The target was a FAS1-like dehydratase domain-containing protein from Pseudonocardia. Its site spanned helices and loops, with nonpolar side chains and an arginine lying beside a cluster of aspartates.

Target sequence: MRVGPTFASRLAPVSDPYEVGREAIRAFAAAVGEPDPVYRDPDAARAQGHPDVIAPPTFVVSLTMRSEVQAAADAFGDIDIADVLHRDQSVVYSRPVRAGDRLVVTSGVSSREVDGRRLLALESDVRTTDGEHVCTTNSAVVYSGPVTR

The binder was an antibody Fv, which began as: VH: DVQLQESGPSLVKPSQTLSLTCSVTGDSIRYRKNSWIRKFPGNRLEYMGFVAQNDRTNYNPSLKSRISITRDTSKNQYYLDLNSVTTEDTATYYCANLLNGYWGQGTLVTVSA VL: DIVLTQSPATLSVTPGNSVSLSCRASQSIDFVLHWYQQKSHESPRLLIKYADELLSGIPSRFSGSGSGTDFTLSINSVETEDFGMYFCQQSFQYPYTFGGGTKLEIK

Structure prediction before any mutation:
């Protein structure tokens, strides 16, 4: 769920580029139990029309979550993930993440209080360093922790 | 320059209440998770709990109803009370703000008859 | 509770060599893993937060990596001041827990 236009005024600086390697993809796929050869065998990925191995859809989540934590910390002070009570997330891909990508993330955050809870709306834009859009994530978070703002 | 300092008794008898104070300078405790951690002989660390904004607390279930952590923002201090101690509570006790990496120097508390 | 298992329990190294210390979580904690150093008679010192973010003032020979359940602290070219205990700690969910520690000692 997207929180209104105030979201755009809270954008964090663009992250340092993250280089996506085949080994990072393979390690992630193994850790989450994804056996599909497109995640580890370039020939299998090319047979399905991809330039190189692709990452499983959730691969990007740790990258965007790191950027979102930084954006929230800049806006509201220290944020403690243990105080997240609920998190809903959606991801819209223009294309899969693939080996060879150099990714940058820009994240924005807004909050409001409803019934004594703090609701955070986080949006992350994931692009290559050349400006190609890869995916956009939106997160709605119920947060119970202290904030300084 | 943030400093945390523990104070309190170094010797407590079994069945008594262990009471410690954390005095904080250079930062306000008002908006922090004001934590207590202890280190047992043999280097095992245990997170005991915190007191935070609006006096919200969270305690390690291993300590059940024996623990109480309170604060006084006007003195910029927070406190640990651990009831009904036994020799197994012998440890070095630290106050800390884990997210920011600030720790007190620690105080050894021995529980002995 | 989330159990953090550190290995090895003791690691002997000659200064100048590089080492890696392991921390494994009993369930995924994403990137929410922190590393501490504790020397004798000192309080713990936070080295790395969120798996790989080096705190200001910590020498660049320290680095962290990993996500999910497997995490590594690396020290490139160990110096004599680096000997001591190293603990991992998770703040992914309550209660926070620490690993059992790795003692880094001179070979």
């Amino acid at each position: 769920m997207r929180v209104g236009p105030t979201f755009a005024s809270r954008l964090a600086p663009v992250s340092d580029p993250y280089e996506v390697g085949r080994e990072a993809i393979r390690a992630f796929a193994a850790a989450v139990g994804e056996p599909d050869p497109v995640y580890r065998d370039p020939d299998a990925a090319r047979a399905q029309g991809h330039p190189d191995v692709i990452a499983p859809p959730t691969f990007v989540v740790s990258l965007t979550m790191r950027s979102e934590v930084q954006a929230a910390a800049d806006a509201f002070g220290d944020i403690d993930i243990a105080d997240v009570l609920h998190r809903d997330q959606s991801v819209v891909y223009s294309r899969p993440v693939r080996a060879g990508d150099r990714l940058v993330v820009t994240s924005g955050v807004s909050s409001r209080e409803v019934d004594g809870r703090r609701l955070l709306a986080l949006e992350s834009d994931v692009r290559t360093t050349d400006g190609e859009h890869v995916c956009t994530t939106n997160s709605a978070v119920v947060y119970s922790g202290p904030v300084t703002r | 320059d943030v400093q945390l300092q523990e104070s309190g008794p170094s010797l407590v008898k079994p069945s008594q209440t262990l009471s410690l104070t954390c005095s904080v300078t250079g930062d306000s405790i008002r908006y922090r998770k004001n934590s207590w951690i202890r280190k047992f002989p043999g280097n095992r660390l245990e997170y005991m709990g915190f007191v935070a904004q609006n006096d919200r607390t969270n305690y390690n279930p291993s300590l059940k109803s024996r623990i109480s952590i309170t604060r006084d923002t006007s003195k910029n201090q927070y406190y640990l009370d651990l009831n009904s101690v036994t020799t197994e509570d012998t440890a070095t006790y630290y106050c800390a703000n884990l997210l920011n990496g600030y720790w007190g120097q620690g105080t050894l508390v021995t529980v002995s008859a | 509770d989330i159990v953090l298992t550190q290995s090895p329990a003791t690691l002997s190294v000659t200064p100048g060599n590089s080492v890696s210390l392991s921390c494994r979580a009993s369930q995924s904690i994403d990137f929410v893993l922190h590393w501490y150093q504790q020397k004798s008679h000192e309080s713990p010192r936070l080295l790395i937060k969120y798996a790989d973010e080096l705190l200001s003032g910590i020498p660049s020979r320290f680095s962290g990596s990993g996500s999910g359940t497997d995490f590594t602290l690396s020290i490139n070219s160990v110096e004599t001041e680096d000997f001591g205990m190293y603990f991992c700690q998770q703040s992914f969910q309550y209660p926070y827990t620490f690993g059992g520690g790795t003692k880094l000692e001179i070979k």

Binder residues carry H: for the heavy chain or L: for the light chain, target residues carry no prefix, and numbering runs sequentially along each chain. All structures and binding outcomes here were computed, and none was measured.

In the first step, with L:tyrosine 94 to methionine, the predicted association seemed to deteriorate sharply. The tyrosine, in CDR-L3, had rested against Ala82 and hydrogen-bonded to Asp83. The variant could not be placed reliably, but methionine lacks both ring and hydroxyl, which probably mattered.

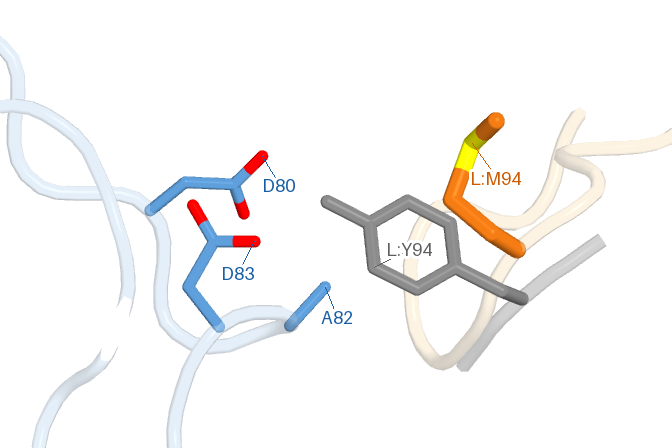
L:tyrosine 94 to methionine near Asp80, Ala82 and Asp83, with the old side chain gray, the new one orange and target residues blue. Here and below, any dashes link polar atoms that lie close in one sampled model; the text counts only contacts that most of the models share.

Changing L:aspartate 52 to asparagine in CDR-L2 increased predicted affinity, and the substitution was kept. A salt bridge to Arg66 became a hydrogen bond. A neutral amide could evidently partner this arginine, though the contact alone did not explain the gain.

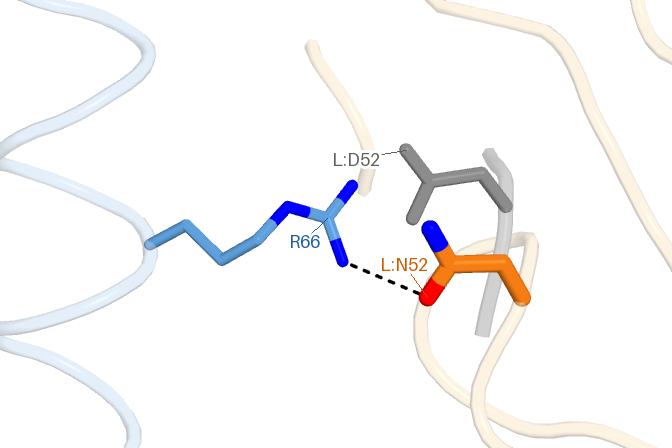
L:aspartate 52 to asparagine beside Arg66.

The next variant combined L:asparagine 52 to glutamine with L:tyrosine 96 to leucine, and its modelled binding was far weaker than that of the best design so far. The replaced residues had hydrogen-bonded to Arg66 and Asp80, respectively. No dependable structure emerged, and either the longer amide or the missing hydroxyl could have been responsible.

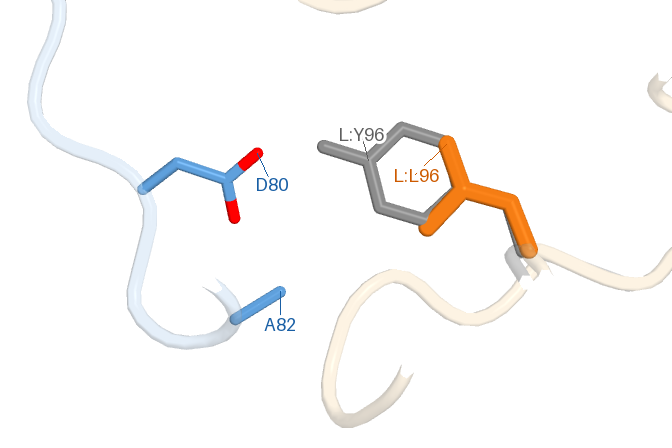
L:tyrosine 96 to leucine, laid onto the earlier pose near Asp80 and Ala82.

H:lysine 33 to arginine, H:arginine 56 to glycine and L:phenylalanine 31 to tyrosine together brought a large predicted regression. H:Lys33 had formed salt bridges with Asp80 and Asp83, H:Arg56 had paired with Asp83, and L:Phe31 had lain against Met65, Arg66, Val69 and Ile81. The new arrangement was uncertain. Losing a positive charge beside the aspartates was a plausible cost, but could not be separated from the other changes.

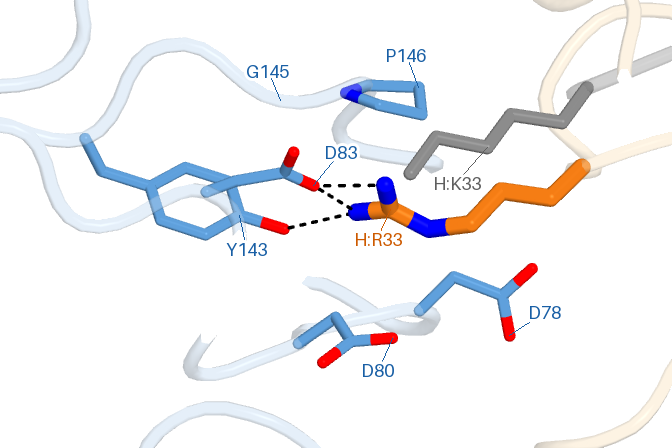
H:lysine 33 to arginine near Asp78, Asp80, Asp83 and Pro146.

H:arginine 32 to histidine with L:asparagine 52 to isoleucine was expected to lower affinity greatly. H:Arg32 had only grazed Thr148, while L:Asn52 had hydrogen-bonded to Arg66, something an isoleucine side chain cannot do. With no trustworthy pose for the variant, the cause remained open.

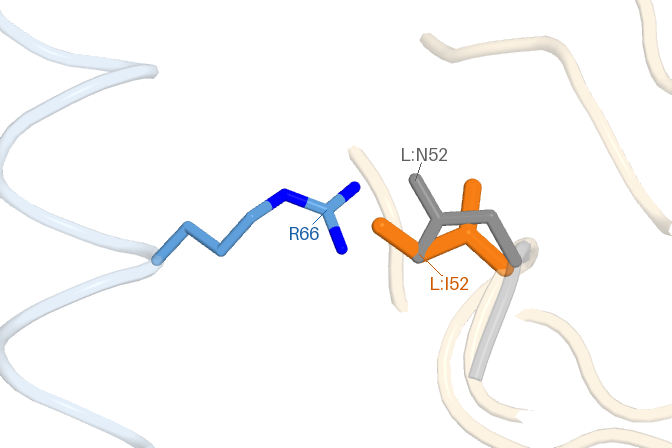
L:asparagine 52 to isoleucine, overlaid on the earlier pose beside Arg66.

With H:alanine 52 to aspartate and L:aspartate 30 to phenylalanine, the computed association seemed to improve, and both were carried forward. In CDR-L1, L:Asp30 had scarcely reached Met65, whereas the phenylalanine packed against Ser62 and Met65. Position H:52 made no lasting contact before or after, although neighbouring H:Gln53 gained packing against Pro146. An aromatic ring suits a methionine surface, making it a likely but unproven source of the gain.

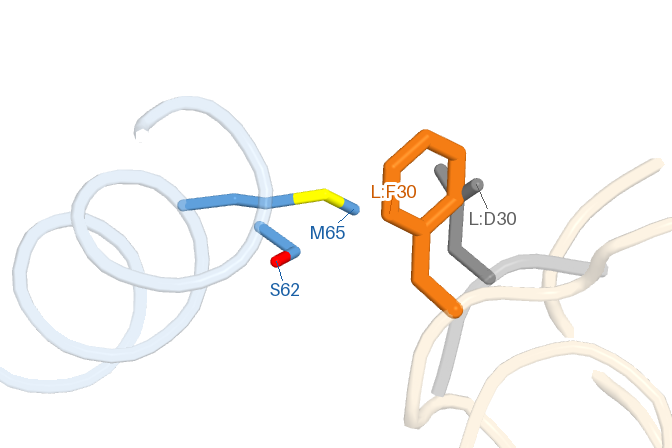
L:aspartate 30 to phenylalanine beside Ser62 and Met65.

Changing H:arginine 30 to lysine, H:glutamine 53 to glutamate and H:asparagine 100 to lysine did not appreciably alter predicted affinity, and the set was not kept. Position H:30 still made no steady contact. H:Glu53 traded a hydrogen bond to the Ser144 backbone for a salt bridge with Arg118, and H:Lys100 paired with Asp78, while H:Leu99 lost its packing there. The new ion pairs may merely have repaid the lost contacts and the cost of shedding water.

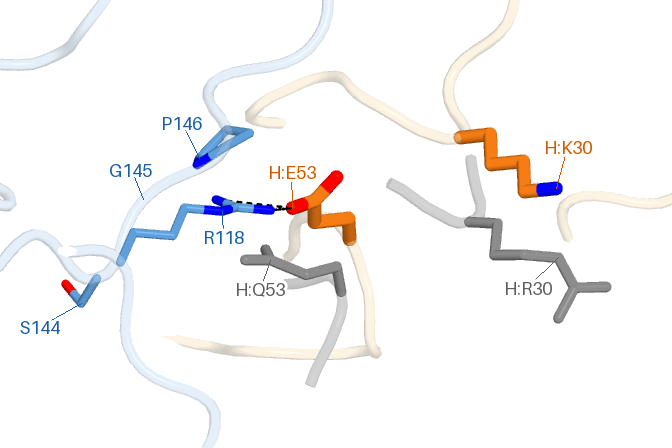
H:glutamine 53 to glutamate and H:arginine 30 to lysine, with Arg118, Ser144 and Pro146.

H:asparagine 100 to lysine was then assessed alone, and its modelled binding was on par with that of the best design so far. This CDR-H3 position went from brushing Thr148 to packing against it, and L:Tyr50 gained a hydrogen bond to the Ile79 backbone. The Asp78 salt bridge did not recur, and the asparagine stayed.

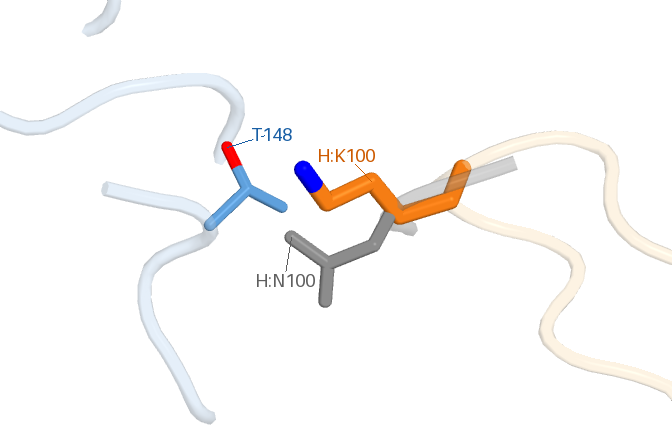
H:asparagine 100 to lysine beside Thr148.

L:phenylalanine 31 to tryptophan with L:tyrosine 94 to glutamate marked a steep regression in predicted binding. The tryptophan covered the same residues as the phenylalanine. The glutamate, however, gave up the tyrosine's packing and its hydrogen bonds to Asp80 and Asp83, and set a negative charge near Asp83. Repulsion was a reasonable explanation, though the bulkier tryptophan could have contributed.

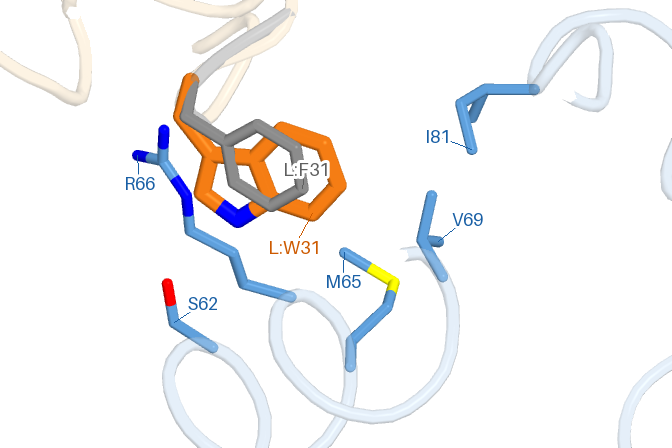
L:phenylalanine 31 to tryptophan among Met65, Arg66, Val69 and Ile81.

H:glutamine 53 to tyrosine, H:glycine 101 to aspartate and L:tyrosine 96 to lysine were together expected to raise affinity, and all were retained. In CDR-L3, L:Lys96 replaced a hydrogen bond to Asp80 with a salt bridge, a natural match for the acidic cluster. H:Tyr53 lost the bond to the Ser144 backbone and only skimmed Pro146, and position H:101 remained without steady contact. Meanwhile H:Arg56 bonded to that backbone, and H:Asp52 settled against Pro146, near the like charge of Asp83. This step alone could not apportion the credit.

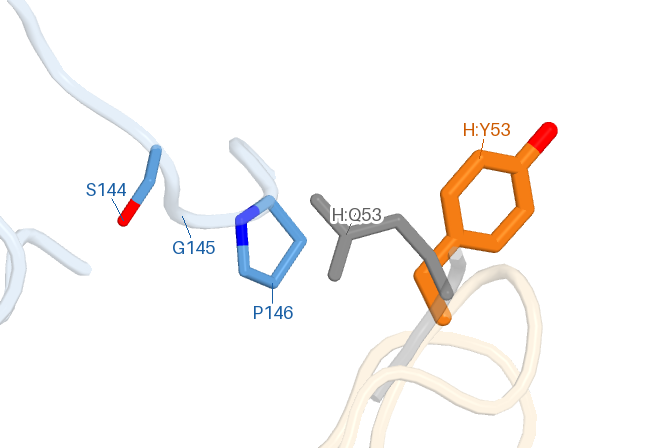
H:glutamine 53 to tyrosine near Ser144, Gly145 and Pro146.

With H:aspartate 52 to alanine, L:asparagine 52 to aspartate and L:lysine 96 to tyrosine, the modelled association seemed to deteriorate severely. H:Ala52 lost touch with Pro146, L:Asp52 regained the Arg66 salt bridge, and L:Tyr96 returned to a hydrogen bond with Asp80. Removing the like charge near Asp83 apparently did not compensate, and the result agreed with the earlier steps that these reversions wholly or partly undid.

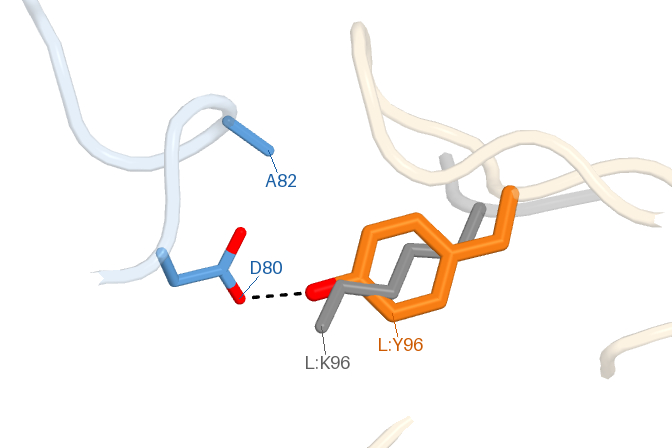
L:lysine 96 to tyrosine beside Asp80 and Ala82.

Changing L:phenylalanine 31 to tyrosine and L:tyrosine 94 to arginine decreased predicted affinity greatly. L:Tyr31 held Met65 and Arg66 but lost Val69 and Ile81, perhaps because its hydroxyl suited them poorly. L:Arg94 exchanged ring packing for a hydrogen bond to the Ala82 backbone and a salt bridge with Asp83, while H:Arg56 lost its own bridge to Asp83. The added arginine may thus have displaced an existing partner.

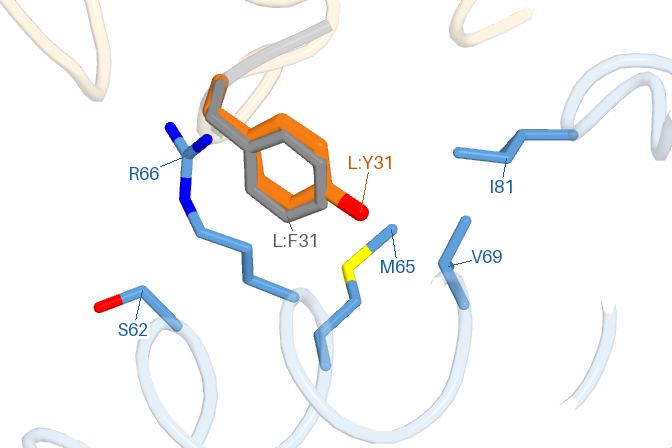
L:phenylalanine 31 to tyrosine among Met65, Arg66, Val69 and Ile81.

For L:phenylalanine 92 to isoleucine, computed binding was level with that of the best design so far, which was left unchanged. Packing against Met65 gave way to glancing contact with Met65, Ile81 and Ala82, while L:Phe30 lost Ser62 and L:Phe31 lost Val69. This CDR-L3 position seemed to tolerate a smaller nonpolar residue despite those losses.

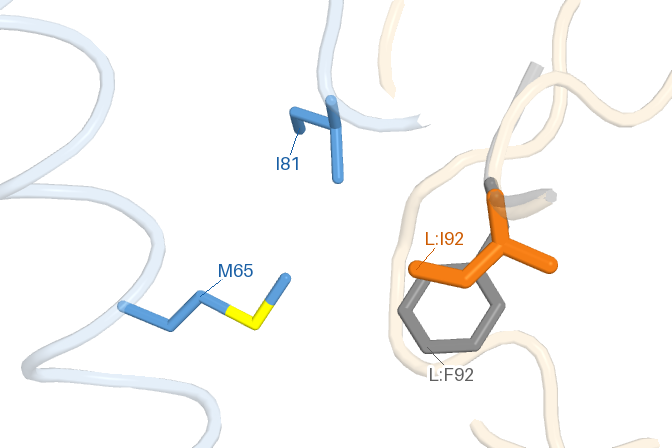
L:phenylalanine 92 to isoleucine near Met65 and Ile81.

L:phenylalanine 92 to isoleucine together with L:lysine 96 to tyrosine was expected to lower affinity. The isoleucine again made only light contact, and the Asp80 salt bridge became a hydrogen bond. Hydrogen bonds to the Ser144 and Ala82 backbones also disappeared. Because the isoleucine alone had been neutral, the comparison pointed to the loss of the lysine.

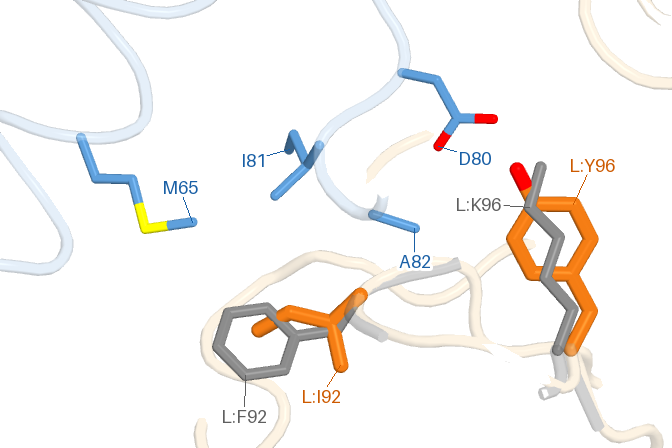
L:phenylalanine 92 to isoleucine and L:lysine 96 to tyrosine, with Met65, Asp80, Ile81 and Ala82.

The best design overall came from the tenth step and was predicted, with a confidently modelled interface, to bind far better than the start. It carried H:Asp52, H:Tyr53, H:Asp101, L:Phe30, L:Asn52 and L:Lys96.

Final sequence: VH: DVQLQESGPSLVKPSQTLSLTCSVTGDSIRYRKNSWIRKFPGNRLEYMGFVDYNDRTNYNPSLKSRISITRDTSKNQYYLDLNSVTTEDTATYYCANLLNDYWGQGTLVTVSA VL: DIVLTQSPATLSVTPGNSVSLSCRASQSIFFVLHWYQQKSHESPRLLIKYANELLSGIPSRFSGSGSGTDFTLSINSVETEDFGMYFCQQSFQYPKTFGGGTKLEIK

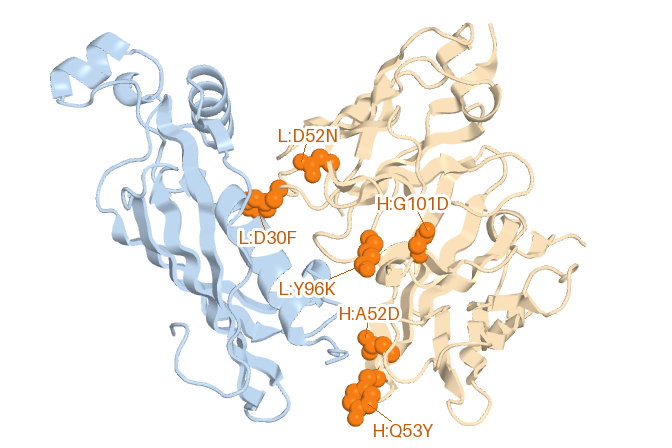
The final complex, with the target pale blue, the binder pale orange and side chains that differ from the start as orange spheres.

The predictions favored a binder that met the aspartates with well-placed positive charges: H:Arg32 at Asp78, H:Lys33 at Asp80 and Asp83, H:Arg56 at Asp83, and L:Lys96 at Asp80. Over the helical surface around Met65 they favored phenylalanines at L:30 and L:31, with phenylalanine or isoleucine at L:92. The clearest single preferences were tyrosine at L:94, offering a ring and a hydroxyl to Ala82 and Asp83, and asparagine over aspartate at L:52, facing Arg66.

They disfavored every replacement tried for L:Tyr94 and, although only in combinations, larger or more polar rings at L:31, glutamine or isoleucine at L:52, and disturbance of H:Lys33 and H:Arg56. A new salt bridge was no guarantee of better predicted binding, particularly where existing packing or another ion pair was lost with it.